Fitting a minibinder to a helical face of RecX

A protein surface that mixes oily and charged groups poses a chemical problem: a binder must cover the hydrocarbon without stranding a charge away from water. The target here, regulatory protein RecX from a Marinimicrobia bacterium, offered such a face, with methionine and aromatic rings set among lysines and aspartates. All structures and effects on binding described here came from computation, not experiment.

Target sequence: MGRMWKLTHKIQSIVPQKKRKNRFTVTLESGDVFGISGDVLISNPLDAGQTLTKKALKHLKRIETRQQIKIRILRLLSYRQRSRAEVLTLLKRKGYIEDDIVPVLDKLDSKGYMDDKAFAKMYASYLIKKQSLGRMAVKHKFSQHQIPHDLLNSILDELYVTYPPEKTVQQIMDKRISVRGNSLKEMKKLVNLLKRKGFRWQDIEPILNTVKWGP

Starting binder sequence: SILEELLEGLERVLAELRERRKRSPSVIVEVTSDNFFFFAQAKGNRLLLFIIYSDDDDDDDDPPLYMFAIDLDELERMIERVREAVRRQR

In silico complex, binder last:
Amino acid sequence: MGRMWKLTHKIQSIVPQKKRKNRFTVTLESGDVFGISGDVLISNPLDAGQTLTKKALKHLKRIETRQQIKIRILRLLSYRQRSRAEVLTLLKRKGYIEDDIVPVLDKLDSKGYMDDKAFAKMYASYLIKKQSLGRMAVKHKFSQHQIPHDLLNSILDELYVTYPPEKTVQQIMDKRISVRGNSLKEMKKLVNLLKRKGFRWQDIEPILNTVKWGP
Amino acid sequence: SILEELLEGLERVLAELRERRKRSPSVIVEVTSDNFFFFAQAKGNRLLLFIIYSDDDDDDDDPPLYMFAIDLDELERMIERVREAVRRQR
């Protein structure tokens, strides 16, 4: 047969992979092979002998790439909650392109996995209520989570209206005095602690002035 | 125990969600205990549950955080699994 070969996307076989359950090897008559997950096959059925257009094959491979992205995102989230920006950065380092990552993030976000605002509210509430932190320390804790500064500032403004820093400073001071006393040395240690917890002098000074510090 | 504290916290979250959802389709519930911080947000038919385990050790700035995108039935099943684990521990 002396005919020139046309590029063909006719499926020769679809065979389960030995090492990976729920993964299949698709072999084209051209000899090209690619892997595909069972989840993609269920949503995009294929049969041996089926011919795919070049466009359809490219689309199928892109669906499979996005399935792999989804699996990686879910694995990352199973270790700890991560922001949308964190996930995007990590996947770009793995070699995925943003045009494939963003649609997957959007879908997972619609399912409630990727809610930057909910995460920021949760974590800020934890840091303020459970860890008794001032604004500067809370912002420092968020530096690793890539939350937009405007979103975080808005959340903190709301939280610190409800949980005024001066009340928290008062609670910390009262507890520490009850254990350690009110010497001048202990006052200086308390101020250092409060500064490390992220409170500003304007939050600290009025509360310190309510106590008569000893020698 | 830690498991008993987890169980009690989850039960409080469920109770608060049931009560507050009577008044509003969108609610936030926060529960704090000695070692846990629970934060639950109901959003449409979905519940987003965050759990932070903090043993009050200041060595690590990022305590373990767990996130579950579930519904109330799934939360109830989670509670029952934890309850069973508590029984086996005793």

The 90-residue binder began with four strands against the site. Its F37, F50 and I52 gathered around target M122, while its E30 formed a salt bridge with target K129. At each step, a script made substitutions in the running best, initially this starting design.

Step 1 combined F50→Y, I52→L and L65→Q, and predicted binding was weaker. On the third strand, Y50 lost the phenylalanine's contacts with target A118 and F119, while L52 kept the isoleucine's partners. Q65 only grazed target M122, which leucine had rested against. Adding polar groups to an oily patch may have been the cost.

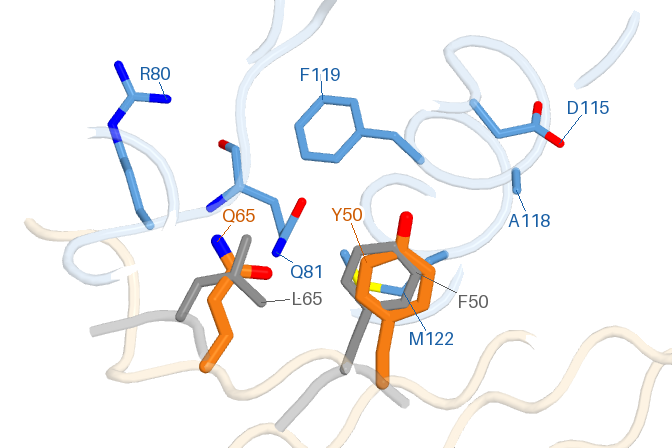
F50→Y and L65→Q near target Q81, A118, F119 and M122, with old side chains gray, new ones orange and target residues blue. Dashes in these pictures mark polar contacts in a single prediction; the discussion ignores those that don't recur across predictions.

In step 2, M67→F and A69→P scored below the start. Both original residues lay on the fourth strand against target Y113. The variant could not be docked reliably, so its contacts offered no explanation.

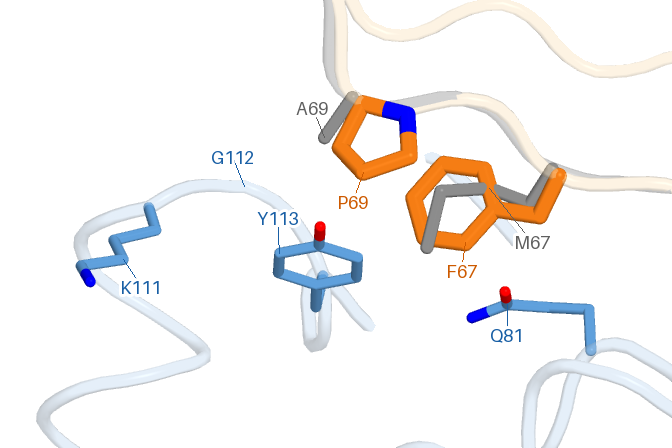
M67→F and A69→P near target G112 and Y113, overlaid on the earlier pose.

Step 3 paired F39→S with M67→F and outperformed the start in silico, becoming the running best. On the second strand, S39 gave up target K121 but still touched M122. The binder shifted: F67 lay against target Q81, D115, A118, F119 and M122 instead of Y113, and binder K43 gained a salt bridge to target D109. The small serine may have let the sheet settle so that the new ring could reach nonpolar surface.

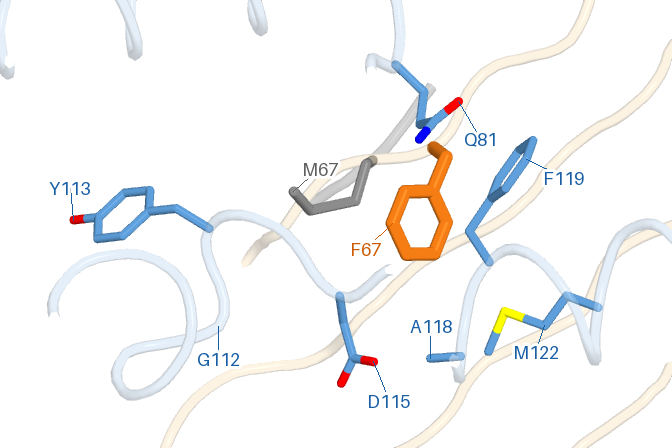
M67→F with target Y113, D115, A118, F119 and M122.

With E30→V, D34→Y and F50→V in step 4, predicted binding was far weaker, and no trustworthy pose emerged. Binder E30 had bonded to target S125 and K129, D34 had made a backbone hydrogen bond with K130, and F50 had covered F119, M122 and Y123. Valine can neither pair with a charge nor fill a ring's space, so several losses were plausible.

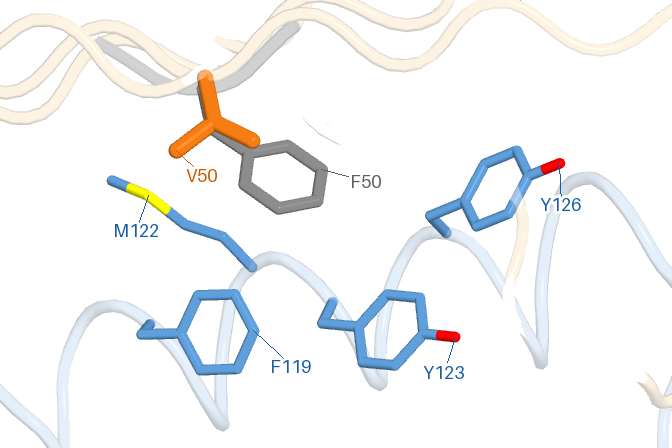
F50→V near target F119, M122 and Y123, overlaid on the earlier pose.

Step 5, F37→N, S39→W and D62→Y, scored far below the running best. The pose was uncertain. Asparagine replaced a ring that had lain on target S125 and Y126, and tryptophan may have crowded target M122. Binder loop residue D62 had hardly reached the target.

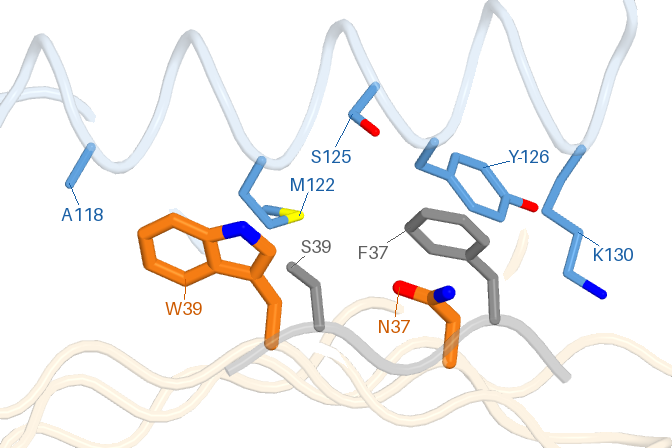
F37→N and S39→W near target M122, S125 and Y126.

T32→A and Q41→M, in step 6, scored above the running best and were carried forward. Binder Q41 had only brushed target A118 and M122, whereas methionine settled against both, as suits a flexible, nonpolar chain. That gain may have outweighed A32 losing touch with target K130 and binder S54 losing its hydrogen bond to target Y126.

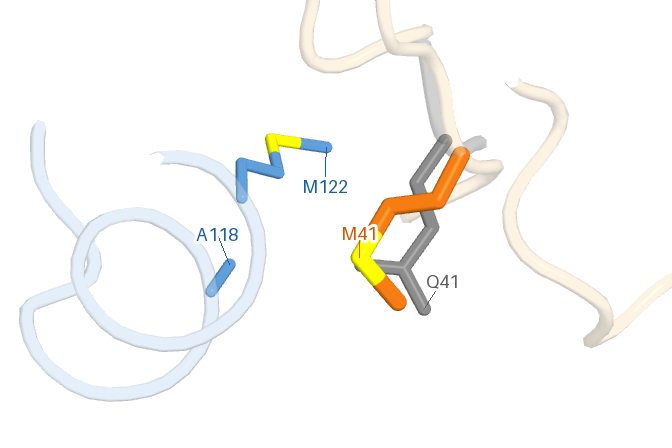
Q41→M beside target A118 and M122.

Step 7 introduced E30→W, L48→I and F50→V, which underperformed by a wide margin in silico. No reliable pose was found. Binder L48 had touched target G112 and D115, and isoleucine was a modest change there. As in step 4, E30's carboxylate and F50's ring vanished together, making them likelier suspects but leaving their effects entangled.

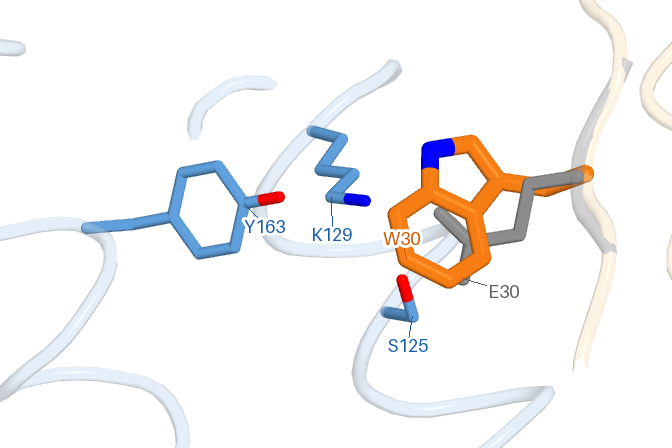
E30→W near target S125 and K129, overlaid on the earlier pose.

Predicted binding was far weaker with I28→V and M41→E in step 8. The binder's placement became doubtful. Its I28 had made no lasting target contact, so the more probable cause was putting a negative charge where M41 had covered the nonpolar target residues A118 and M122.

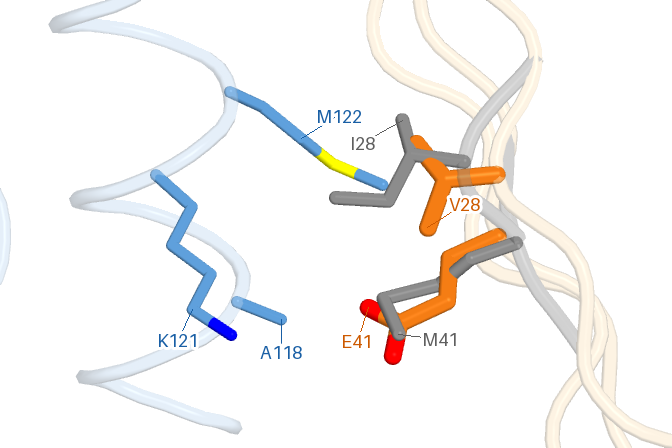
M41→E and I28→V with target A118, K121 and M122, overlaid on the earlier pose.

Step 9 brought S33→Y, K43→H and A69→Y and scored far lower, without a dependable pose. Binder K43 had formed salt bridges with target D109 and D115, which a shorter, mostly neutral histidine would struggle to keep. The tyrosines also added bulk where S33's backbone had bonded to target K130 and A69 had met target G112.

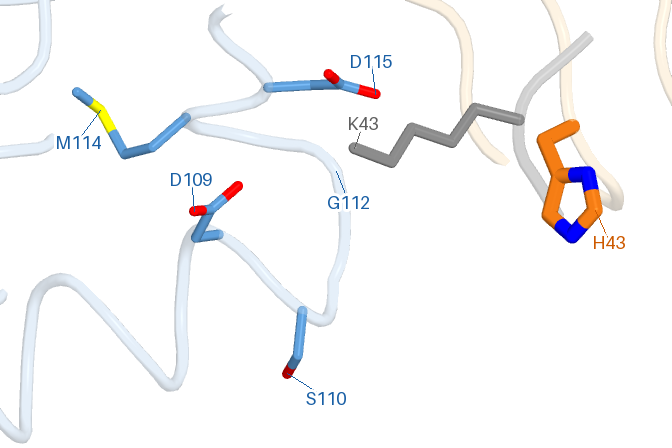
K43→H near target D109, G112 and D115.

In step 10, I52→H and D59→S greatly underperformed the running best in silico. The complex could not be modelled with confidence. Binder D59 had only skimmed target Q131 and K141, but I52 had nestled against Y123 and Y126, where a polar imidazole probably fitted poorly.

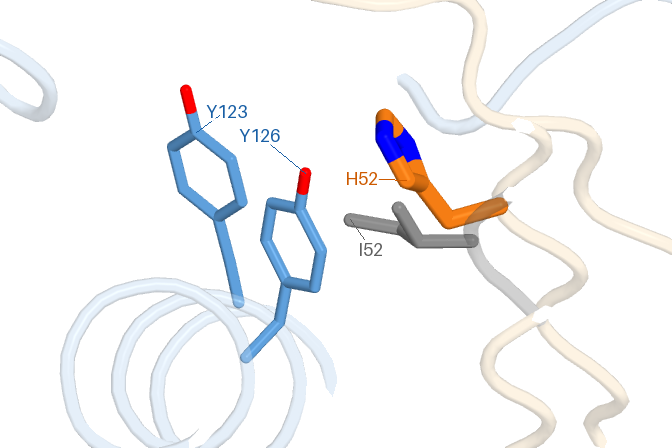
I52→H beside target Y123 and Y126.

Step 11 made A32→I, L48→I and A69→P, and predicted binding was stronger, giving a new running best. On the first strand, I32 restored contact with target K130, whose long hydrocarbon stem can accept a nonpolar neighbor. Binder I48 added target M122 to its contacts, and P69 added Y113. Both L48→I and A69→P had appeared in lower-scoring variants, a reminder that a group's result is no verdict on each member.

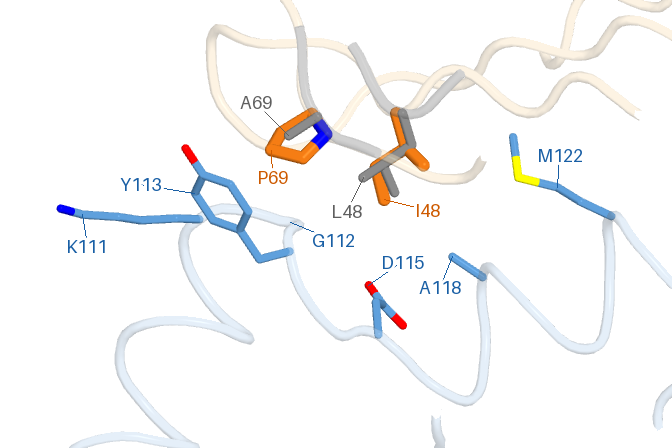
L48→I and A69→P with target G112, Y113, D115 and M122.

R46→K and F50→L scored about level with the running best in step 12 and were not kept. Binder R46 had been marginal, and lysine made no steady contact. L50 held target M122 but lost F119 and Y123, while binder K43 lost its bonds to target D109. The contacts did not explain why these losses cost so little.

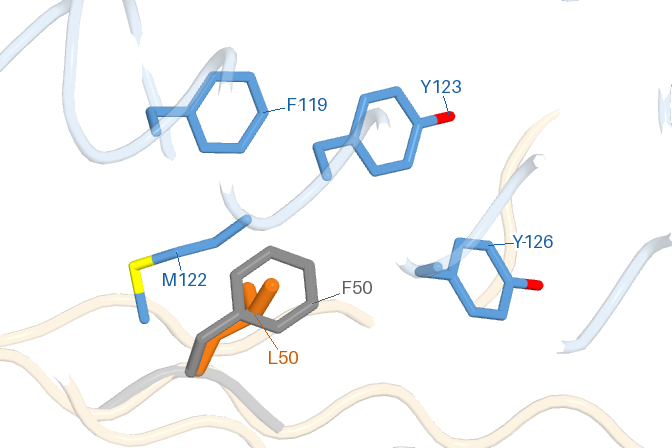
F50→L near target F119, M122 and Y123.

For step 13, I48→F and S54→I, predicted binding was much weaker. Binder F48 additionally reached target A118, and loop residue I54 reached K130, but isoleucine could not keep serine's hydrogen bond to target Y126, present again in the running best. Binder D34, F37 and S39 also lost contacts, suggesting that the extra bulk disturbed the fit.

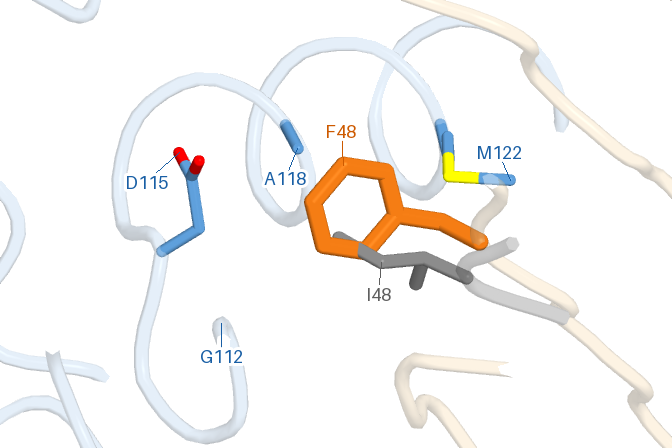
I48→F with target G112, D115, A118 and M122.

Step 14, K43→V, I52→L and S54→Y, underperformed in silico. Binder V43 lost the salt bridges to target D109 and D115, while L52 retained Y123 and Y126. Binder Y54 touched Y126 without hydrogen bonding to it, and binder residues 32 to 34 let go of target K130. Polar anchors had thus loosened at both ends of the site, a plausible cause.

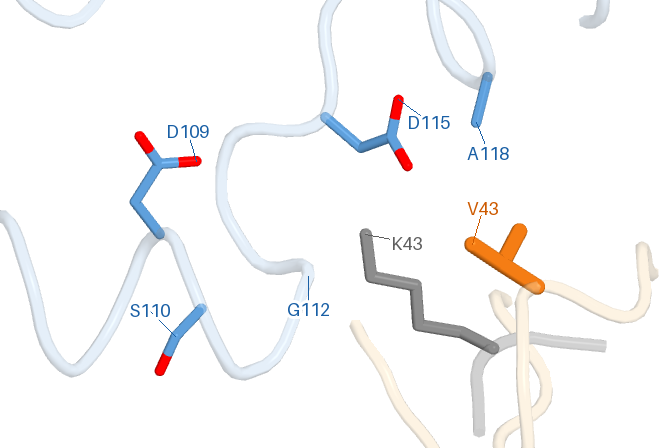
K43→V near target D109, G112 and D115.

R46→W and I48→N scored far below the running best in step 15. Binder W46 found no stable partner. N48 hydrogen bonded to the backbone of target G112 and still touched M122, but binder K43 lost its hold on target D109. Since step 12 had tolerated a similar loss, placing a polar amide against M122 or exposing a tryptophan may have mattered more.

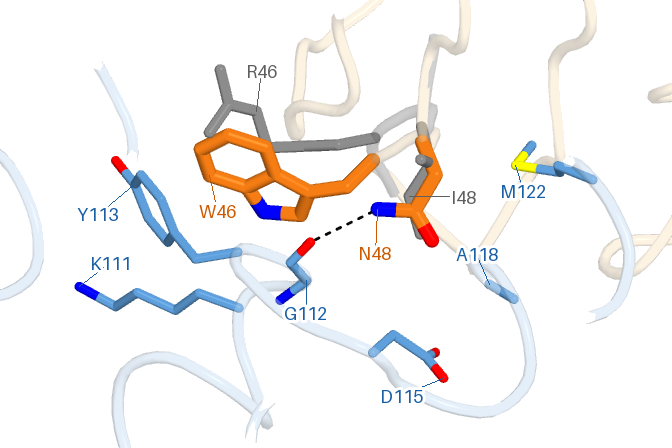
I48→N and R46→W with target K111, G112, Y113 and M122.

The best design overall came from step 11. It carried T32→I, F39→S, Q41→M, L48→I, M67→F and A69→P, scored far above the start and had a confidently predicted interface.

Final binder sequence: SILEELLEGLERVLAELRERRKRSPSVIVEVISDNFFFSAMAKGNRLILFIIYSDDDDDDDDPPLYFFPIDLDELERMIERVREAVRRQR

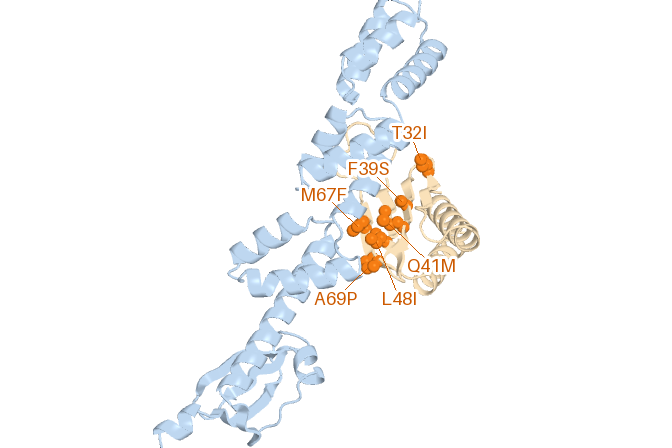
The final complex, with the target pale blue, the binder pale orange and side chains that differ from the start as orange spheres.

The predictions favored a nonpolar cover over target A118, F119, M122, Y123 and Y126. The binder supplied it with methionine at 41, isoleucine at 48 and 52, and phenylalanine at 37, 50 and 67, although leucine at 50 was tolerated in one pairing. A small serine at 39 accompanied that cover, with proline at 69 against target G112 and Y113 and isoleucine at 32 against K130.

Around the rim, the predictions favored complementary polar groups: binder K43 for target D109 and D115, E30 for S125 and K129, S54 for Y126, and the backbone of residues 33 and 34 for K130. They disfavored variants that put polar or charged groups into the nonpolar cover, shrank position 50 to valine, added bulk at 39, 48 or 54, or removed the charges at 30 and 43. Because substitutions always came in groups, these preferences remain inferences about each position.